# Antibody substitutions against a cyanobacterial autolysin

The binder covers a surface of short strands and adjoining loops on a cell wall hydrolase autolysin from Cyanobacteriota. This patch mixes aromatic and aliphatic side chains with polar and charged groups.

Target sequence: MRRRGKQWGGFILTLMAVLMLASPAQAQRTRVIQAPAPYNACNLRSAGGIQYRVVGTFRNGVAVTLLGESGRGWYRVQVGEEIGWMARQCLGL

Starting antibody Fv: VH: QVKLVQSGAEVKKPGASVKVSCKASGYTFTSYLIAWVRQAPGQGLEWIGEINPSTGYTNYAQKFQGRATMTADTSTSTVYMELSSLRSEDTAVYYCARYSERGVDIQVWGQGTTVTVSS VL: DIQMTQSPSSLSASVGDRVTITCQASQDISKRLNWYQQKPGKAPKLLIYYASKLQSGVPSRFSGSGSGTDYTFTISSLQPEDIATYYCQQFFKNPDTFGGGTKVEIK

Predicted complex (target, then binder):
Amino acid sequence: MRRRGKQWGGFILTLMAVLMLASPAQAQRTRVIQAPAPYNACNLRSAGGIQYRVVGTFRNGVAVTLLGESGRGWYRVQVGEEIGWMARQCLGL
Amino acid sequence: QVKLVQSGAEVKKPGASVKVSCKASGYTFTSYLIAWVRQAPGQGLEWIGEINPSTGYTNYAQKFQGRATMTADTSTSTVYMELSSLRSEDTAVYYCARYSERGVDIQVWGQGTTVTVSS
Amino acid sequence: DIQMTQSPSSLSASVGDRVTITCQASQDISKRLNWYQQKPGKAPKLLIYYASKLQSGVPSRFSGSGSGTDYTFTISSLQPEDIATYYCQQFFKNPDTFGGGTKVEIK
């Protein structure tokens, strides 16, 4: 039958390794809106694409948080209390 | 209750620099952009630039690039604007102003700081 | 830079009159335009943003409209406290630019 001592040793080491790491990728989740020159604001949309409804417009320099979802040049982001999708060109990506 | 309180009036000679302070209160300082706008005597409004106090992002109108420097101190909730190589044309009231959270409109203005540049 | 041409530069009107101020941009600004009021000796105050949206706490006699290059600000019934200079501002392209202002006086 299974032995607890061996399972506990492996589990503890795995947990401690996860807790000890702060990755540079976490530091990069906050970005600043940077519309292509000469424009000074970007649209936040309900989904990833220019065809989707504009939820709001946000000025260059406003901070955004990347939420981890992306596709076809669009990123799911949080800007203030709003959540939506922003084009990669607006995020310096 | 949201307030921007600016430093007092300045008199400068041509070629000098001036540094105007703008202390914010009544809101989360790091959540909003701050603009600087000036108004020469009897004239309209002129946008100088802006700062994000949390990231250090700055943007200057090309006319002021190289002469204007904006900084922020989050520990005192204060932004600064320094204008160097002053000329008589820089005589104006200088306003700091807070954008809305989206940054598309300017909602709160400081009382203004008069800077006089005279020979 | 986008030039904002504001008309008229000054006007006089009676209390209760409808006042109209125009602002013309040198190019299409897609309604990225705000209106500010500045009373003598005071800092500007936002009245209208995004061409037509009334700022919270601003009386409903103030309104804005327009699209493309042509924008209009209206005071439906002028009040004594509306003596001020009014400015439009575009936020479509860097740098932000203001109109030259319209000084409104009571006859």
């Amino acid at each position: 039958m299974r032995r607890r001592g061996k399972q506990w040793g492996g589990f503890i080491l795995t947990l401690m390794a996860v807790l000890m790491l702060a990755s540079p990728a976490q530091a990069q989740r906050t970005r600043v809106i940077q519309a292509p020159a000469p424009y000074n604001a970007c649209n936040l949309r309900s989904a990833g694409g220019i065809q989707y409804r504009v939820v709001g417009t946000f000025r260059n320099g406003v901070a955004v948080t990347l939420l981890g979802e992306s596709g076809r040049g669009w990123y799911r982001v949080q800007v203030g209390e709003e959540i939506g999708w922003m084009a990669r060109q607006c995020l310096g990506l | 209750q949201v307030k921007l309180v600016q430093s007092g009036a300045e008199v400068k000679k041509p070629g000098a620099s001036v540094k105007v302070s703008c202390k914010a209160s009544g809101y989360t300082f790091t959540s909003y952009l701050i603009a600087w706008v000036r108004q020469a005597p009897g004239q309209g409004l002129e946008w100088i630039g802006e700062i994000n106090p949390s990231t250090g992002y700055t943007n200057y109108a090309q006319k002021f690039q190289g002469r204007a420097t904006m900084t922020a101190d989050t520990s005192t909730s204060t932004v600064y604007m320094e204008l160097s190589s002053l000329r008589s044309e820089d005589t104006a009231v200088y306003y700091c102003a807070r954008y809305s959270e989206r940054g598309v409109d300017i909602q709160v203005w400081g009382q203004g700081t008069t800077v006089t540049v005279s020979s | 830079d986008i030039q904002m041409t504001q008309s008229p530069s000054s006007l006089s009107a009676s209390v209760g009159d409808r006042v109209t101020i125009t602002c013309q941009a040198s190019q299409d600004i897609s309604k990225r335009l705000n209106w500010y009021q500045q009373k003598p000796g005071k800092a500007p105050k936002l009245l209208i943003y995004y061409a037509s949206k009334l700022q919270s706490g601003v009386p409903s006699r103030f309104s804005g409209s327009g699209s493309g290059t042509d924008y209009t600000f209206t005071i439906s019934s002028l009040q004594p406290e509306d003596i001020a200079t009014y400015y439009c501002q575009q936020f479509f392209k860097n740098p932000d630019t203001f109109g030259g202002g319209t000084k409104v006086e009571i006859k």

Numbering runs sequentially along each chain. Every structure and outcome here comes from computation, with no laboratory measurement behind it. Each design is built from, and compared with, the best design so far.

## Light-chain Arg91

What happens with arginine in place of light-chain Phe91, in CDR-L3?

The substitution is predicted to impair binding severely. Phe91 hydrogen-bonds through its backbone to target Asn40, whereas the variant cannot be placed reliably on the target. Arginine has the same backbone, so the likely trouble is the lost ring or a positive charge near target Arg59.

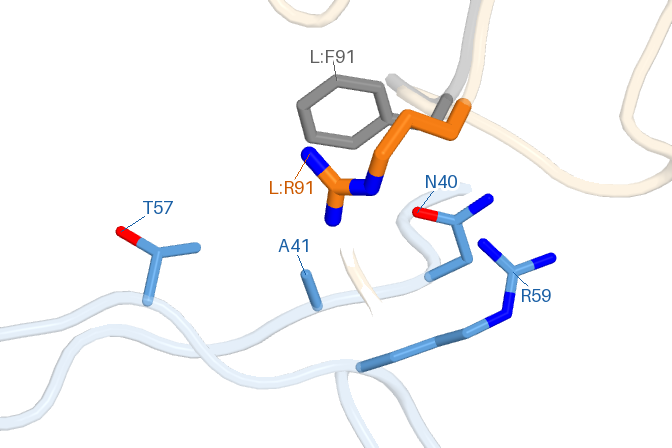
Arginine (orange) in place of light-chain Phe91 (gray), with target Asn40, Ala41, Thr57 and Arg59 (blue). Only one of the repeated predictions is pictured each time, with dashes for its possible hydrogen bonds; the text follows the consensus of the predictions, so the two can differ.

## Heavy-chain Phe101

How does phenylalanine in place of heavy-chain Glu101, in CDR-H3, fare?

The modelled interface improves, and the substitution is kept. Glutamate rests only against target Gly80, while the ring also reaches Phe58 and Val79. This nonpolar patch probably suits a ring better than a charge, even though heavy-chain Leu33 loses contact with target Val62.

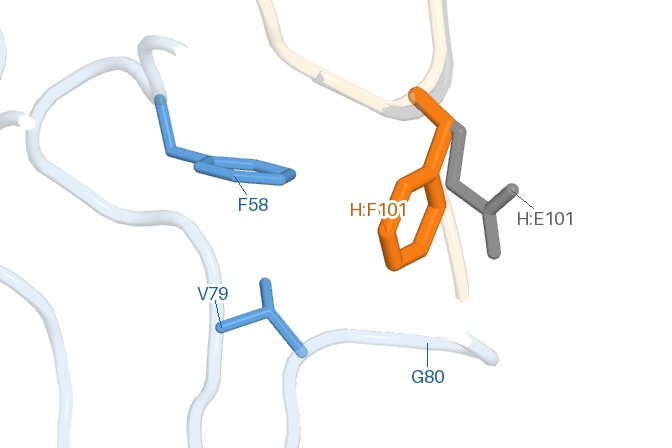
Phenylalanine in place of heavy-chain Glu101, with target Phe58, Val79 and Gly80.

## Heavy-chain Lys101 and Lys102

What follows from lysine in place of both heavy-chain Phe101 and Arg102?

The calculation disfavors the pair. Lys102 preserves arginine's contacts with the target: packing on Phe58, a backbone hydrogen bond with Arg59 and a salt bridge to Glu82. Lys101 gives up the ring's packing and only grazes target Val62, making it the likelier cause, though neither substitution is tested alone.

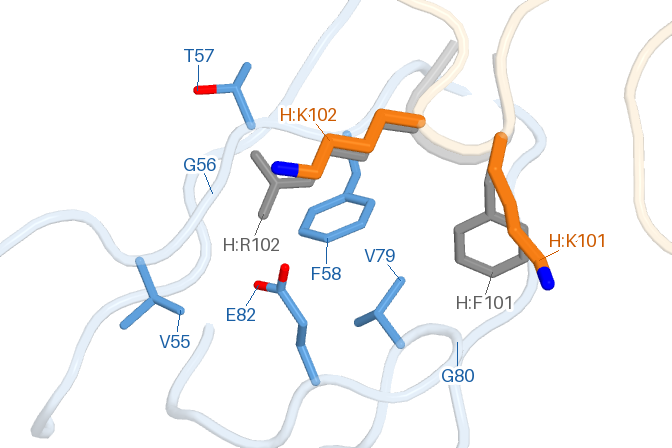
Lysine in place of heavy-chain Phe101 and Arg102, with target Phe58, Val79, Gly80 and Glu82.

## Heavy-chain Ser103 with light-chain Leu93

What about serine in place of heavy-chain Gly103 and leucine in place of light-chain Lys93?

The modelled interface deteriorates sharply. Gly103 had a backbone hydrogen bond to target Arg59, and Lys93 lay against target Pro38 and Tyr39. The variant has no dependable bound arrangement, so contacts cannot explain the loss.

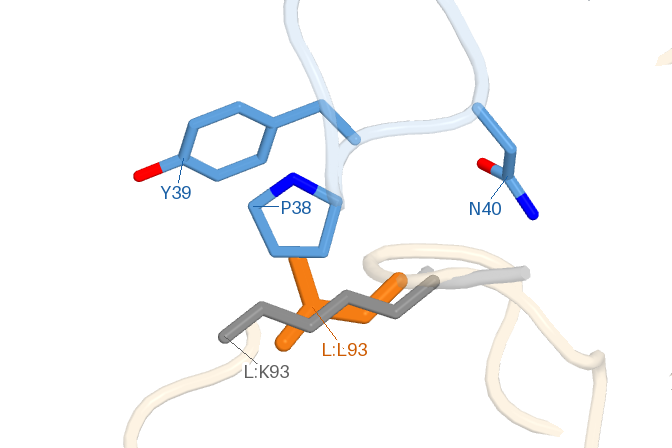
Leucine in place of light-chain Lys93, with target Pro38, Tyr39 and Asn40.

## Heavy-chain Val57

What is the effect of valine in place of heavy-chain Tyr57, in CDR-H2?

It is strongly disfavored by the calculation. Tyrosine covers target Val32, Asn60 and Gly61, while valine, apparently too short, makes no lasting contact. Heavy-chain Leu33, Thr55 and Phe101 also lose some packing, and small gains elsewhere do not compensate.

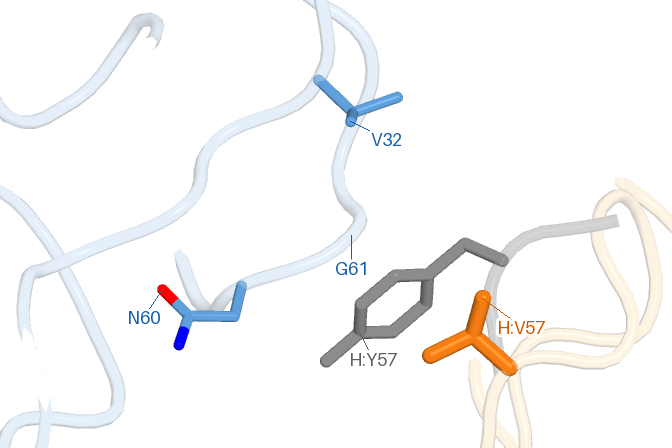
Valine in place of heavy-chain Tyr57, with target Val32, Asn60 and Gly61.

## Heavy-chain Gln54, Val99 and Gly106 with light-chain Phe93

What results from heavy-chain glutamine in place of Ser54, valine in place of Tyr99 and glycine in place of Ile106, plus light-chain phenylalanine in place of Lys93?

The combination is predicted to improve binding, and all four carry forward. Phe93 retains packing on target Pro38 and Tyr39, natural partners for a ring, and adds a backbone hydrogen bond to Asn40. Gln54 newly brushes target Ala63, Val99 surrenders tyrosine's hydrogen bond and packing with target Arg59, and position 106 stays out of steady contact.

Nearby, heavy-chain Thr55 gains a hydrogen bond to the backbone of target Gly61, while Phe101 leaves target Phe58. No single substitution can take the credit.

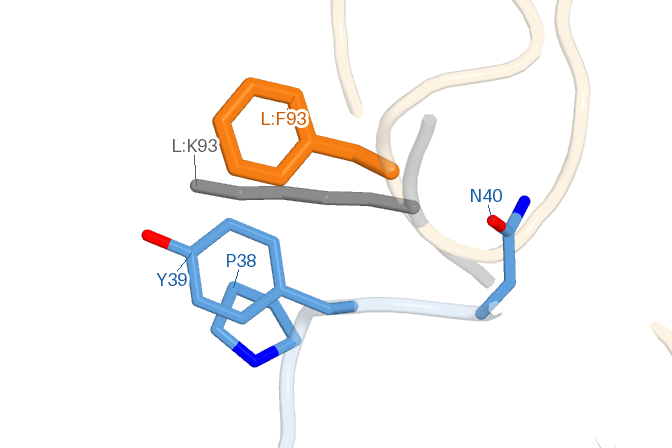
Phenylalanine in place of light-chain Lys93, with target Pro38, Tyr39 and Asn40.

## Heavy-chain Arg33 and Val52 with light-chain Gly91 and Gly92

How does a design fare with heavy-chain arginine in place of Leu33 and valine in place of Asn52, plus glycine in place of light-chain Phe91 and Phe92?

Predicted binding falls steeply, and no credible complex emerges. Leu33, in CDR-H1, packed against target Arg59, where another arginine could be repelled. Valine cannot reproduce Asn52's hydrogen bond to the backbone of target Gly61, and the glycines remove two rings, including Phe92's contact with target Tyr39. Any of these could contribute.

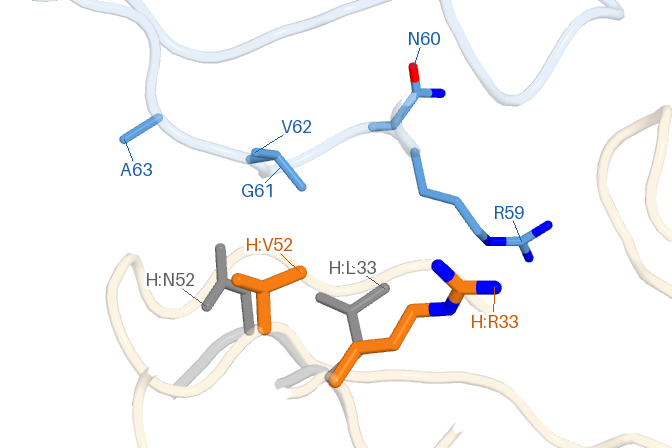
Valine in place of heavy-chain Asn52 and arginine in place of Leu33, laid onto the earlier design's pose, with target Arg59, Gly61 and Val62.

## Heavy-chain Ile33, Met54, Tyr101 and Gly102

What if the heavy chain takes isoleucine in place of Leu33, methionine in place of Gln54, tyrosine in place of Phe101 and glycine in place of Arg102?

The calculation heavily disfavors this design and leaves its placement uncertain. In the best design so far, Phe101 packs on target Val62 and shares a backbone hydrogen bond with Arg59. The most drastic substitution is glycine, which removes Arg102's means of engaging target Phe58 and Glu82, but its share is unknown.

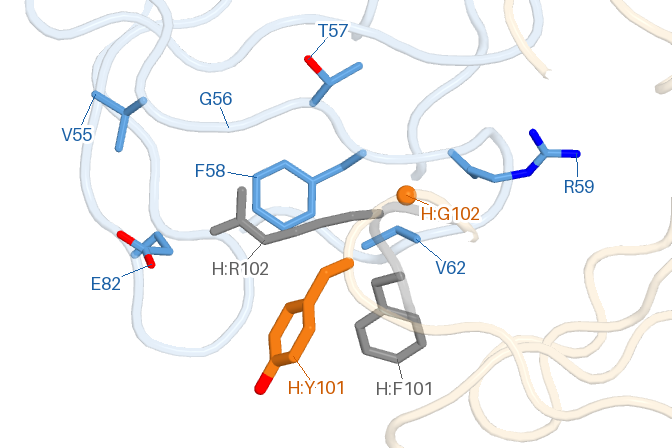
Tyrosine in place of heavy-chain Phe101 and glycine in place of Arg102, laid onto the earlier design's pose, with target Phe58, Arg59, Val62 and Glu82.

## Light-chain Ala96

What does alanine in place of light-chain Asp96, in CDR-L3, do?

It is predicted to impair binding. Aspartate forms a hydrogen bond with target Asn40 and a salt bridge with Arg59, and alanine supplies neither. Light-chain Phe93 also loses its bond to Asn40, suggesting that the carboxylate helps organize this polar cluster.

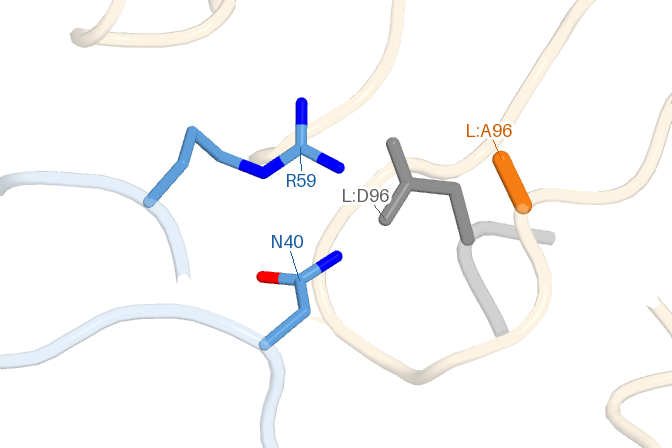
Alanine in place of light-chain Asp96, with target Asn40 and Arg59.

## Heavy-chain Trp33

How does tryptophan in place of heavy-chain Leu33 compare?

The modelled interface deteriorates greatly. Leucine sits against target Arg59, but with tryptophan the antibody finds no reliable position. The bulky indole may crowd this spot.

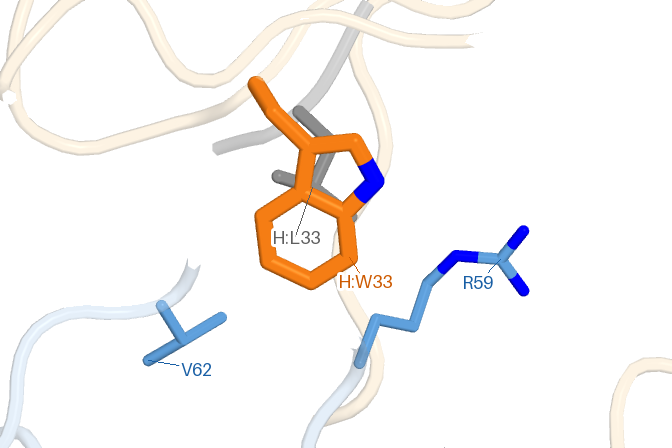
Tryptophan in place of heavy-chain Leu33, with target Arg59 and Val62.

## Heavy-chain Ser33 and Gln103

What comes of serine in place of heavy-chain Leu33 and glutamine in place of heavy-chain Gly103?

The pair is favored by the calculation, and both are retained. Ser33 gives up leucine's packing on target Arg59. Gln103 packs against that arginine, which glycine only skimmed, and its amide can reach target Asn40 for a hydrogen bond. These gains plausibly outweigh the losses, including light-chain Phe93's bond to Asn40, though the two substitutions are not separated.

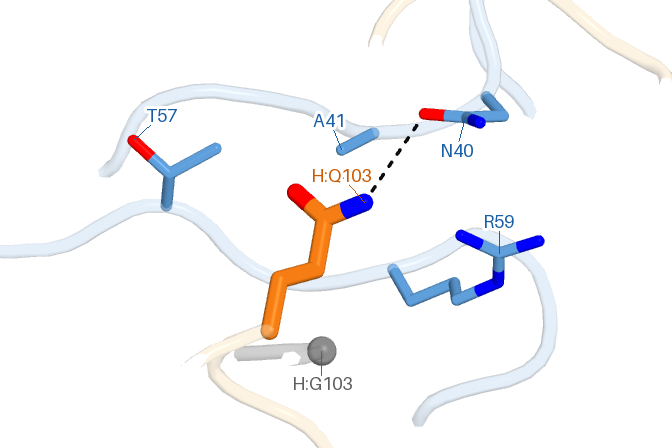
Glutamine in place of heavy-chain Gly103, with target Asn40, Ala41, Thr57 and Arg59.

## Heavy-chain Ile57 and Leu101 with light-chain Val50 and Ser93

What happens with heavy-chain isoleucine in place of Tyr57 and leucine in place of Phe101, plus light-chain valine in place of Tyr50 and serine in place of Phe93?

Binding is predicted to be much weaker, with no trustworthy complex. Four rings disappear together. Tyr50, in CDR-L2, only grazed target Thr57, but the others packed on target Asn60 and Gly61, Val62, and Pro38 and Tyr39, respectively. The result fits the earlier cost of removing Tyr57 without isolating it.

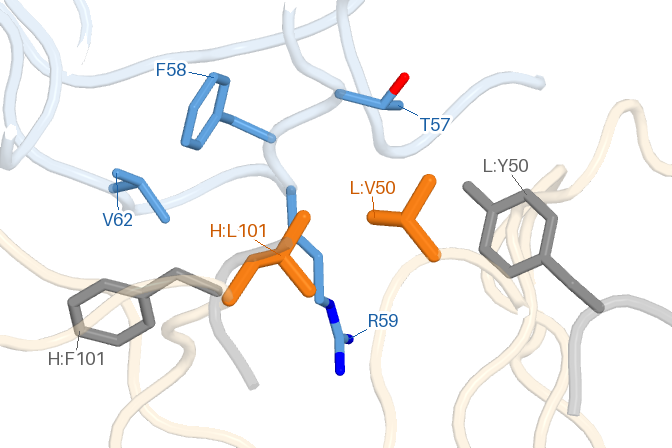
Leucine in place of heavy-chain Phe101 and valine in place of light-chain Tyr50, with target Thr57, Arg59 and Val62.

## Heavy-chain Leu52 and Ala102 with light-chain Pro92 and Asn96

What about heavy-chain leucine in place of Asn52 and alanine in place of Arg102, plus light-chain proline in place of Phe92 and asparagine in place of Asp96?

This design is strongly disfavored, and its bound position is unresolved. It removes the charges that paired with target Glu82 and Arg59, the amide bonded to Gly61 and the ring against Tyr39. These losses may compound.

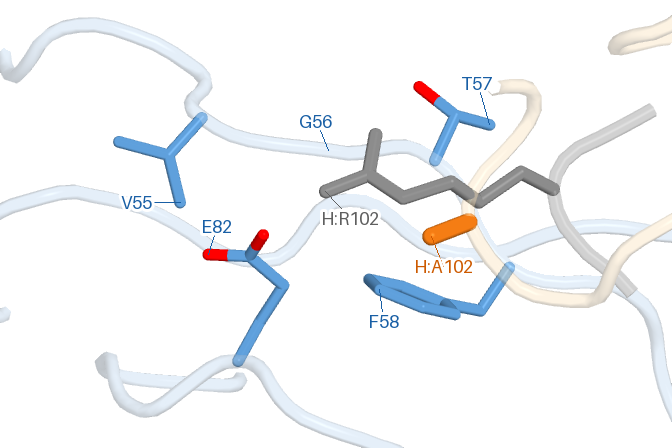
Alanine in place of heavy-chain Arg102, with target Thr57, Phe58 and Glu82.

## Light-chain Ser92 and Gln93

What follows from serine in place of light-chain Phe92 and glutamine in place of light-chain Phe93?

The modelled interface deteriorates drastically, leaving no convincing complex. Both rings packed on target Tyr39, and Phe93 also on Pro38. Polar replacements probably cover this loop poorly.

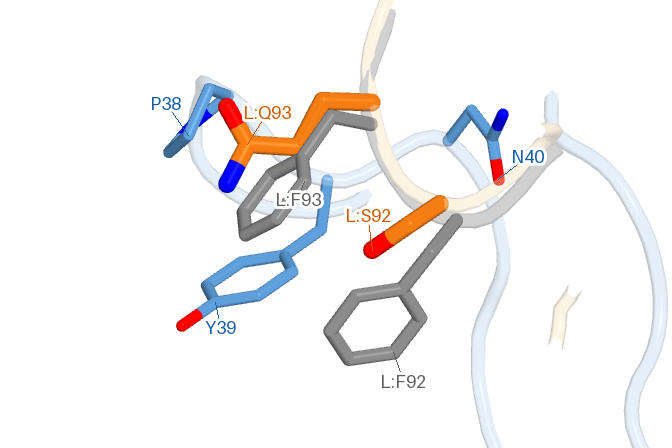
Serine in place of light-chain Phe92 and glutamine in place of Phe93, laid onto the earlier design's pose, with target Pro38, Tyr39 and Asn40.

## Heavy-chain Leu52 with light-chain Met93

How do leucine in place of heavy-chain Asn52 and methionine in place of light-chain Phe93 fare?

Together they are predicted to impair binding greatly, and the antibody cannot be positioned with confidence. Leucine lacks the amide that bonds to target Gly61, and methionine lacks the flat face that meets target Pro38 and Tyr39. Every design replacing Asn52 ranks far lower, but each carries other substitutions.

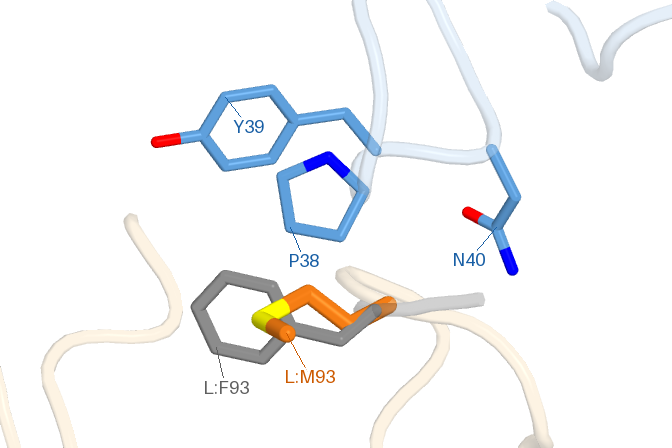
Methionine in place of light-chain Phe93, with target Pro38, Tyr39 and Asn40.

## The resulting antibody

The best design overall carries heavy-chain Ser33, Gln54, Val99, Phe101, Gln103 and Gly106, with light-chain Phe93. Its interface is confidently modelled, and it is predicted to bind far better than the start.

Final sequence: VH: QVKLVQSGAEVKKPGASVKVSCKASGYTFTSYSIAWVRQAPGQGLEWIGEINPQTGYTNYAQKFQGRATMTADTSTSTVYMELSSLRSEDTAVYYCARVSFRQVDGQVWGQGTTVTVSS VL: DIQMTQSPSSLSASVGDRVTITCQASQDISKRLNWYQQKPGKAPKLLIYYASKLQSGVPSRFSGSGSGTDYTFTISSLQPEDIATYYCQQFFFNPDTFGGGTKVEIK

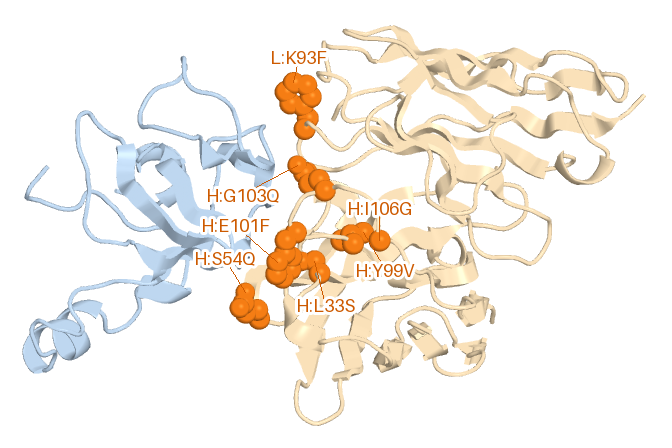
The final complex, with the target pale blue, the binder pale orange and side chains that differ from the start as orange spheres.

## What this target wants

Around target Arg59 and Asn40, the predictions favor acidic and polar partners: light-chain Asp96, heavy-chain Glu50 (a second salt bridge to Arg59) and heavy-chain Gln103, introduced alongside a small Ser33.

They favor rings around this center. Single substitutions support heavy-chain Tyr57, over target Asn60 and Gly61, heavy-chain Phe101, finally against target Val62, and light-chain Phe91. Combined substitutions suggest keeping light-chain Phe92 and Phe93 against target Pro38 and Tyr39, heavy-chain Asn52 bonded to target Gly61, and a positive charge at heavy-chain 102 for target Glu82.

The predictions argue against tryptophan at heavy-chain 33, arginine at light-chain 91, a short side chain at heavy-chain 57, and removing the carboxylate at light-chain 96.